The target was a PadR family transcriptional regulator from Maribellus sediminis.

Target sequence: MSEVSKELMGASSIPLILSILKTGDTYGFEIMDKIKVLSQEKIIWKDGSLYPVLRKLEKAGLIKSYWKNEDNGGRLRRRRYYKIVDKGNKMLEKQKEEWAMMQSIFNELWNLQTFSTFRKLLMIG

Starting binder sequence: NLRKLTPREKRVMRKFVVYFRDLRLESLALARETGNRDQAEFYLEIAEAARRHRATLKRLLRENEQ

This is the structural model for those sequences.
């Protein structure tokens, strides 16, 4: 898991949320908890940050929501679950392809540029 | 630069130039807003990396246009 992946998780929430939902339908608190765990507690989302993003994703047709009754210690509670849909899966795959392309370009050109850049850095310090 | 980039690669690179600009701006804002020193340092590291990646992409695009 590279430095690039960590940096991209910091501000780009859409692929992260879609990736979480691709592993299974879930609800807002679990999404926030998974992001906190995956970032080693460096990214802590709050309700005010997450739900506007979820609303945008649903309006764009990338996810949908539904209500599910859950048994919580003998008492039923309704929770709003989110599910990635076909358009969301297609968008996630396109983003993965574009990120893979960028990583490949950096690796290929970086090796060529690193040789030239390495000499310049040695002169500058 | 020895390698020619395809038109599709250039289009994707231009998208990431914008993405890294926005990432830097958002990360700087988050660093200023957090009360947690470790989180602030994390966001500042992201902002600096975004700046470097954007600069690299812009340079490669300029060199590939010749």
């Amino acid at each position: 898991m590279s430095e690039v992946s960590k940096e991209l998780m910091g501000a780009s929430s859409i692929p992260l949320i879609l990736s979480i939902l691709k592993t299974g339908d879930t609800y807002g608190f679990e999404i926030m908890d998974k992001i906190k765990v995956l970032s080693q507690e460096k990214i802590i989302w709050k309700d005010g940050s997450l739900y506007p993003v979820l609303r945008k994703l649903e309006k764009a047709g990338l996810i949908k929501s539904y209500w599910k009754n859950e048994d919580n210690g003998g008492r039923l509670r309704r929770r709003r679950y989110y599910k990635i849909v076909d358009k969301g899966n297609k968008m996630l795959e396109k983003q993965k392809e574009e990120w893979a392309m960028m990583q490949s370009i950096f690796n290929e050109l970086w090796n060529l540029q690193t040789f030239s850049t390495f000499r310049k850095l040695l002169m500058i310090g | 630069n020895l390698r020619k980039l395809t038109p599709r690669e250039k289009r994707v690179m231009r998208k990431f130039v914008v993405y890294f600009r926005d990432l830097r701006l958002e990360s700087l804002a988050l660093a200023r807003e957090t009360g947690n020193r470790d989180q602030a340092e994390f966001y500042l590291e992201i902002a600096e990396a975004a700046r470097r990646h954007r600069a690299t992409l812009k340079r490669l695009l300029r060199e590939n246009e010749q």

All structures and outcomes described here were computed, not measured by experiment.

## Variant 1: position 19

The edit Tyr19→Phe, in the binder's first helix, was predicted to leave binding about unchanged. Tyrosine had only grazed target Leu8 and Trp99, whereas phenylalanine rested against Trp99. The binder also shifted, and its His53 lost a hydrogen bond to target Glu7. The tyrosine hydroxyl appeared dispensable, but removing it brought no net gain, so the starting sequence remained the working design.

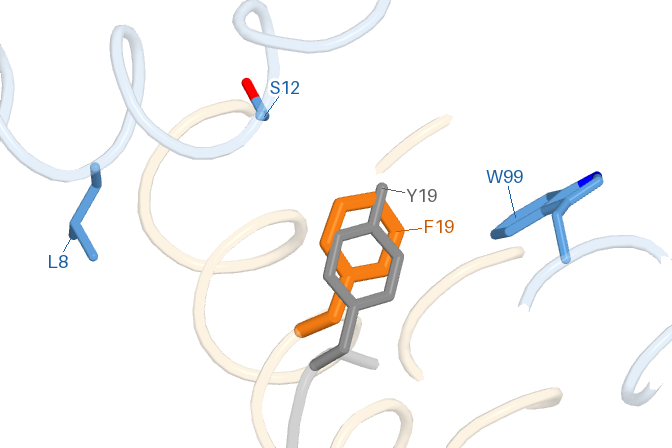
Tyr19→Phe near target Leu8, Ser12 and Trp99, with the old side chain in gray, the new one in orange and target residues in blue. These views use one predicted model apiece and draw its polar contacts as dashes; a bond that most other predictions lack is treated as absent in the text.

## Variant 2: positions 1 and 53

With Asn1→Thr and His53→Lys in place, the modelled binder engaged the target better than the working design did. Neither residue at position 1, in the opening loop, made steady contact. In the second helix, Lys53 lay against target Phe106 as histidine had, but lacked the hydrogen bond to target Glu7. A flexible, positive side chain may have suited a site with both aromatic and acidic neighbors, although no new contact explained the gain. Both edits were carried forward.

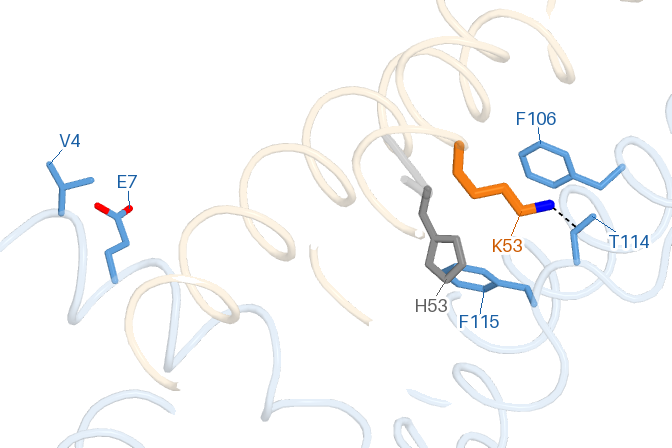
His53→Lys with nearby target residues, including Glu7 and Phe106.

## Variant 3: positions 39 and 42

For Gln39→Ile with Phe42→Ala, both in the second helix, the prediction was weaker binding. Gln39 had hydrogen-bonded to the backbone of target Glu41; isoleucine, whose side chain cannot do so, leaned on target Lys42 instead. Binder Phe42 had covered target Lys42 and Ile43, but alanine scarcely reached the lysine. Either loss could have outweighed a new contact between binder Tyr19 and target Ser12. The pair was discarded.

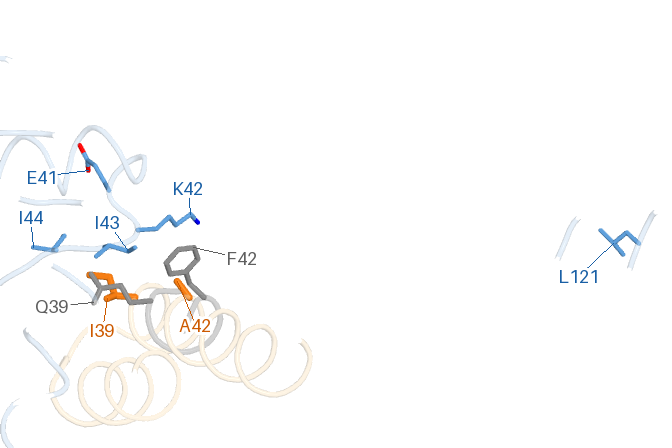
Gln39→Ile and Phe42→Ala beside target Glu41, Lys42, Ile43 and Ile44.

## Variant 4: positions 12 and 22

Val12→Ile and Asp22→Ile together counted as a setback for predicted binding. Both first-helix positions kept their target partners: Glu98, Met101 and Met102 for position 12, and Leu8 for position 22. The binder moved, however. Its second helix gained contacts near the target's C terminus, while its Arg8 left target Met101 and its Phe20 left target Trp99. Extra bulk at position 12 may have displaced the helix, but the loss of charge at position 22 could also have mattered. Neither edit was kept.

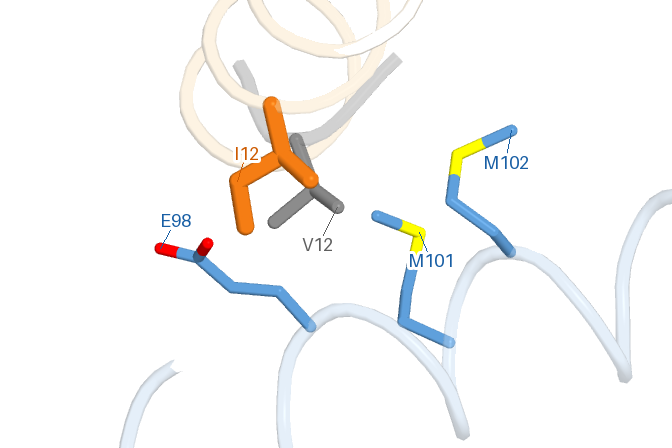
Val12→Ile with target Glu98, Met101 and Met102.

## Variant 5: position 9

Glu9→Ala was expected to weaken binding greatly. Glu9, near the start of the first helix, had lain against target Met101, and without it the binder could not be placed reliably on the target. That modest contact did not explain so large an effect. Glutamate can stabilize the beginning of a helix, so a structural role was possible. The working design retained Glu9.

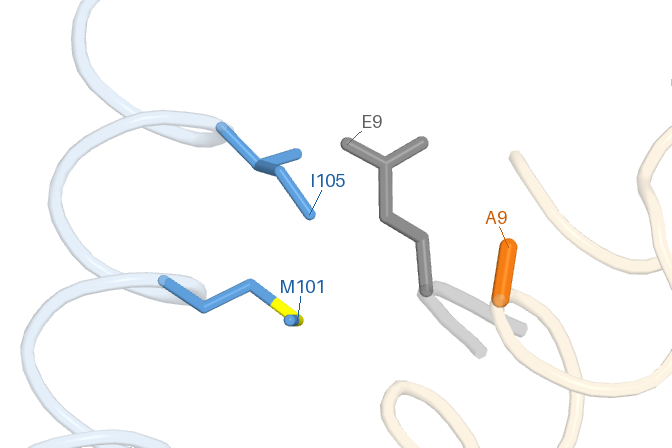
Glu9→Ala near target Met101 and Ile105, with the variant laid onto the earlier design's pose.

## Variant 6: positions 8 and 49

Carrying Arg8→Asp and Ala49→Gly, the binder was computed to hold the target about as well as the working design. The shorter aspartate gave up most of arginine's contact with target Met101. Gly49, in the second helix, brushed target Glu7 where alanine had no steady partner, and binder Glu26 gained contact with target Ala11. Position 8 seemed to tolerate charge reversal, unless opposing effects had cancelled. The working design stood.

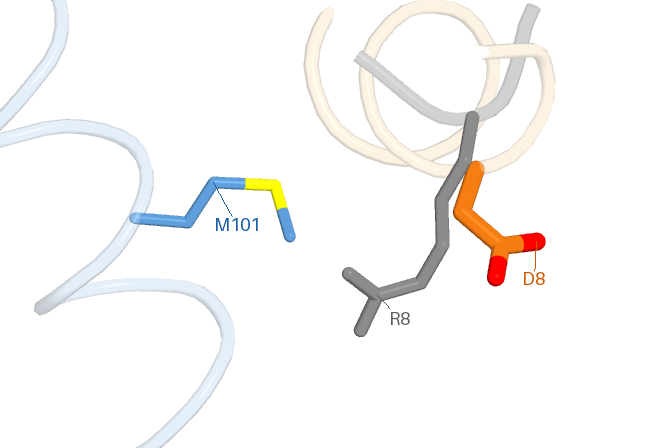
Arg8→Asp beside target Met101.

## Variant 7: positions 56 and 60

The verdict on Thr56→Asn with Leu60→Val was a drop in predicted binding. Late in the second helix, Thr56 had rested on target Phe106, whereas the more polar asparagine found no steady partner. The shorter Val60 still reached target Leu109. The binder repositioned, gaining a salt bridge from its Arg8 to target Glu97 but losing the contact of its Lys53 with target Phe106. Poorer coverage of this hydrophobic patch was a plausible cause, and both edits were dropped.

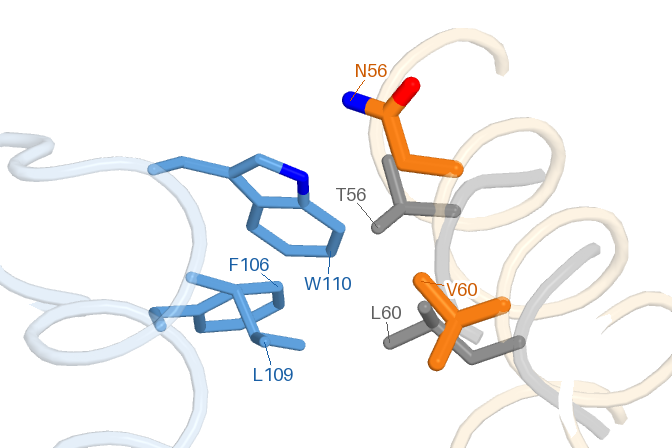
Thr56→Asn and Leu60→Val with target Phe106, Leu109 and Trp110.

## Variant 8: positions 8 and 12

Arg8→Leu combined with Val12→Tyr proved a severe loss for predicted binding. Arg8 had touched target Met101, and Val12 had nestled among target Glu98, Met101 and Met102; the variant yielded no trustworthy arrangement on the target. Because position 8 had accepted aspartate and an earlier variant enlarging position 12 had also suffered, crowding by tyrosine was the likelier explanation, though it was not tested alone. The working design was unchanged.

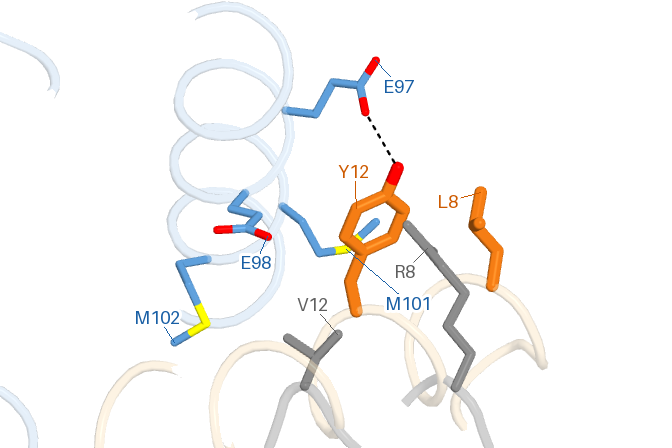
Arg8→Leu and Val12→Tyr near target Glu97, Glu98, Met101 and Met102.

## Variant 9: positions 2 and 49

Leu2→Phe with Ala49→Gly was predicted to strengthen binding. In the opening loop, leucine had contacted target Leu109, while the broader phenylalanine spread across target Ile105, Glu108, Leu109 and Leu112. Gly49 again only brushed target Glu7. Elsewhere, binder Leu23 met target Ala11, binder Ile46 met target Gly10, and binder Lys53 formed a salt bridge with target Glu3. The ring's coverage of a largely nonpolar surface was a reasonable explanation, although glycine might have let the second helix settle closer. Both edits entered the working design.

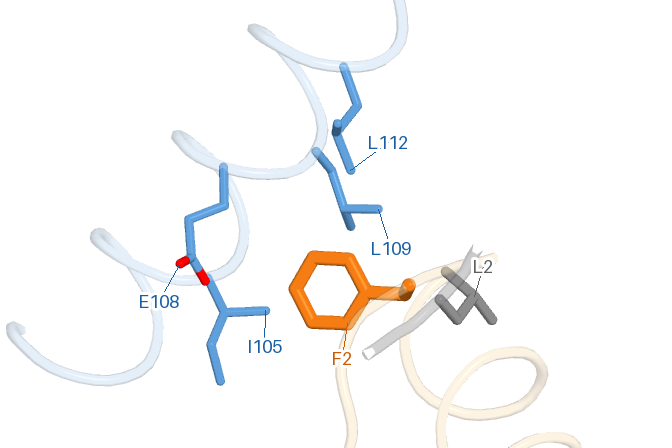
Leu2→Phe with target Ile105, Glu108, Leu109 and Leu112.

## Variant 10: positions 2 and 19

With Phe2→His and Tyr19→Phe installed, the modelled binder gripped the target less well than the working design. Histidine held none of the contacts that Phe2 had made. Phe19 kept target Trp99 and added target Ser12, but the binder shifted, separating its Leu23 from target Glu7 and Ala11 and its Phe42 from target Lys6. Since Tyr19→Phe alone had earlier been neutral, the result suggested that position 2 needed a hydrophobic side chain and that a polar ring would not serve. The variant was set aside.

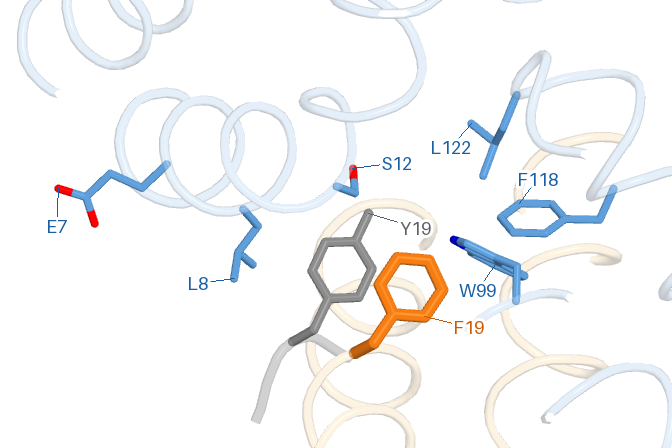
Tyr19→Phe with surrounding target residues, including Leu8, Ser12 and Trp99.

## Variant 11: position 23

For Leu23→Met, the calculation indicated essentially unchanged binding. Leucine, in the first helix, had sat against target Glu7 and Ala11, while methionine only skimmed target Trp99. Binder Phe42 and Ile46 also lost their contacts with target Lys6 and Gly10, respectively. These losses carried no evident penalty, so the contacts alone did not account for the result. Leu23 stayed.

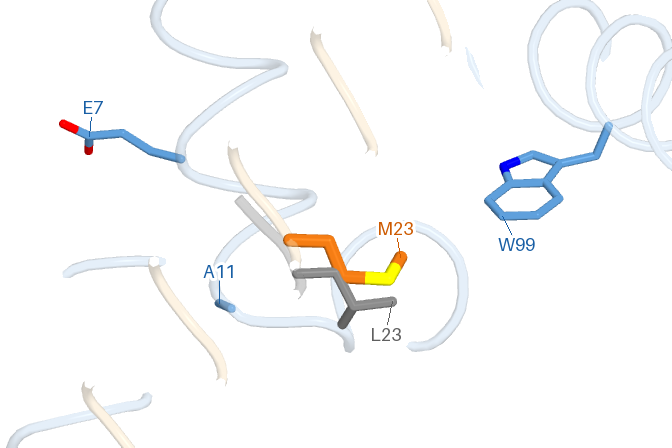
Leu23→Met near target Glu7, Ala11 and Trp99.

## Variant 12: positions 39 and 53

Gln39→Arg with Lys53→His rated as neutral for predicted binding. Arginine lay along target Lys42 and Ile44, which glutamine had hardly reached. Histidine kept target Phe106 but gave up lysine's salt bridge to target Glu3 and contact with target Glu7. Binder Leu23 and Ile46 lost contacts too, while new polar links joined binder Arg8, Tyr19 and Glu26 to target Glu97, the Glu7 backbone and Ser12, respectively. Gains may have balanced losses, and lysine was evidently not indispensable here. Neither edit was adopted.

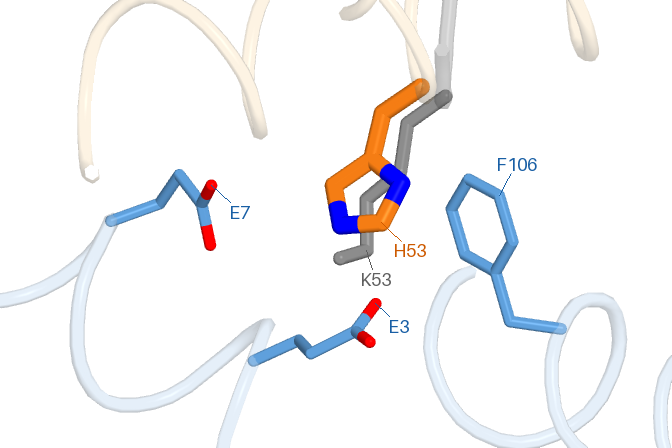
Lys53→His with target Glu3, Glu7 and Phe106.

## Variant 13: position 19

Tyr19→Leu was expected to tighten binding. Tyrosine had rested against target Trp99, whereas leucine contacted target Ala11, and the binder settled into a new position. Its Leu5, Glu9 and Phe16 gained target Ile105, Met102 and Phe106, respectively. In exchange, binder Arg3 lost a salt bridge to target Glu108, and binder Phe42 left target Lys42 and Ile43. As phenylalanine had brought no benefit here, replacing the ring with a smaller aliphatic group probably let the first helix seat better. Leu19 joined the working design.

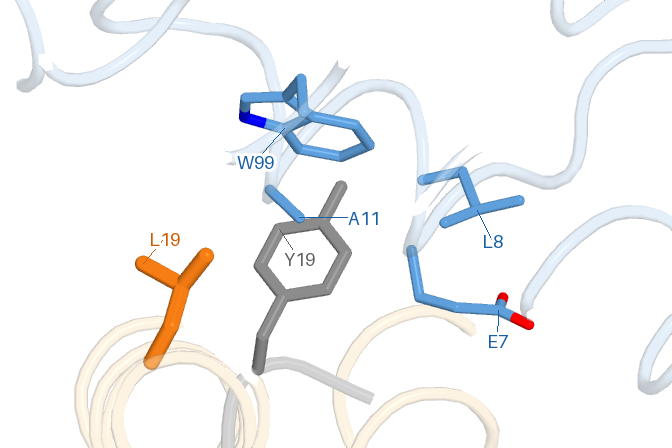
Tyr19→Leu among target Glu7, Leu8, Ala11 and Trp99.

## Variant 14: positions 16 and 19

Once Phe16→Leu and Leu19→Ile were introduced, predicted engagement fell far below that of the working design. Phe16 had spanned target Glu98, Trp99, Met102 and Phe106, and Leu19 had touched target Ala11. No dependable model of the complex emerged for the variant. Leucine may have underfilled the space left by the ring, or the β-branched isoleucine may have fitted the helix poorly; the two effects could not be separated. Both edits were rejected.

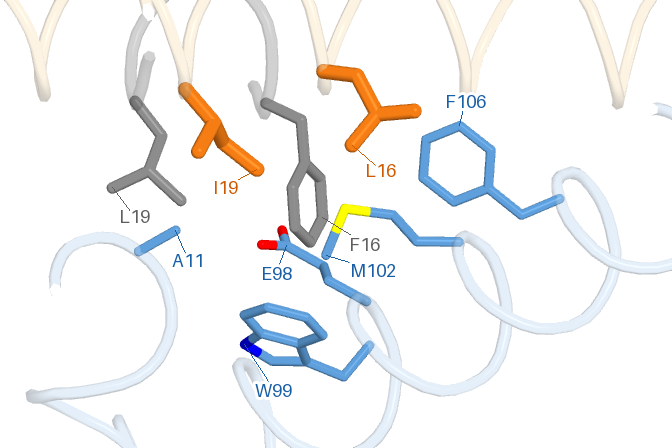
Phe16→Leu and Leu19→Ile near target Ala11, Glu98, Trp99, Met102 and Phe106.

## Variant 15: positions 39 and 45

The prediction for Gln39→Glu with Glu45→Phe was much weaker binding. Position 39 had no steady contact before or after. Glu45, in the second helix, had formed a salt bridge with target Lys6, and phenylalanine found no replacement partner. The binder moved and, despite some gains elsewhere, lost the contacts its Leu5, Glu9 and Phe16 had acquired with Tyr19→Leu. The salt bridge may have helped hold that orientation, although the added charge at position 39 could have contributed to the loss. The pair was not retained.

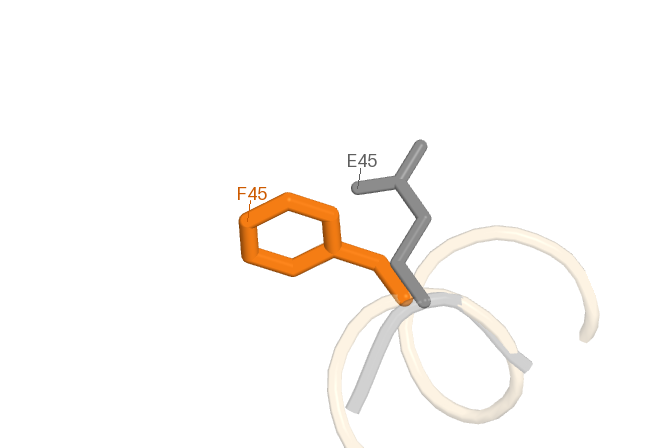
Glu45→Phe with the old binder laid onto the new pose and no target residue close enough to be drawn.

## Variant 16: position 1

Thr1→Asn was judged to make little difference to predicted binding. Neither side chain contacted the target steadily, and Thr1 was kept. This reversal suggested that His53→Lys had supplied the gain in variant 2, though the background had since changed and variant 12 left some doubt.

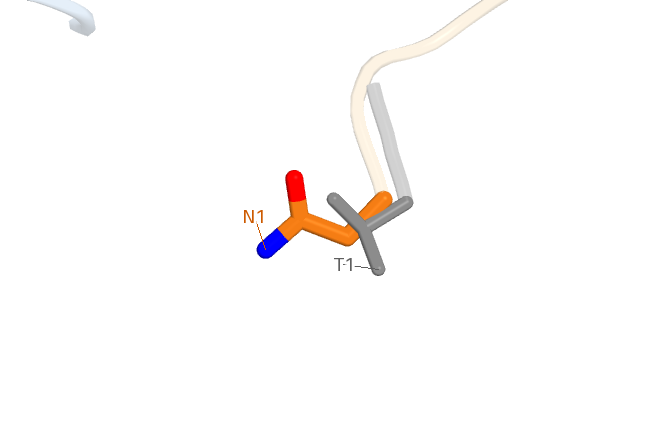
Thr1→Asn, with no target residue close enough to be drawn.

## The final design and the target's preferences

The best design was variant 13, which carried Asn1→Thr, Leu2→Phe, Tyr19→Leu, Ala49→Gly and His53→Lys. It was predicted to bind far better than the starting design, with a confidently modelled interface.

Final binder sequence: TFRKLTPREKRVMRKFVVLFRDLRLESLALARETGNRDQAEFYLEIAEGARRKRATLKRLLRENEQ

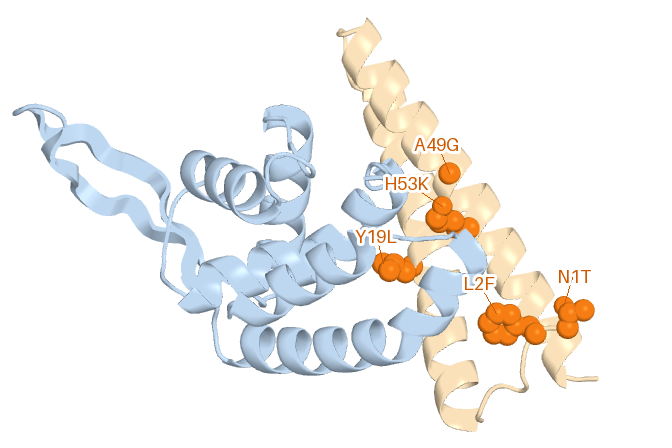
The whole final complex, with the target in pale blue, the binder in pale orange and side chains that differ from the start as orange spheres.

The predictions favored hydrophobic coverage of the target surface running from Trp99 to Trp110. On the binder, this meant a large nonpolar ring at position 2 over target Ile105 and Leu109, a compact valine at 12 against target Met101 and Met102, and phenylalanine at 16 reaching target Trp99 and Phe106. Binder Thr56, Leu57 and Leu60 extended the coverage across target Phe106, Leu109 and Trp110. At position 19, leucine facing target Ala11 was preferred to either aromatic residue tried.

Around this core, the models favored keeping binder Glu9 and complementary charges, with binder Glu45 paired to target Lys6 and, less certainly, binder Lys53 to target Glu7. Binder positions 1, 8 and 23 appeared more forgiving. The changes to avoid were removal of Glu9 and, on the evidence of paired edits, a polar ring at 2, extra bulk at 12, a smaller residue at 16, loss of the acid at 45, and substitutions that thinned the contacts made by positions 56 and 60.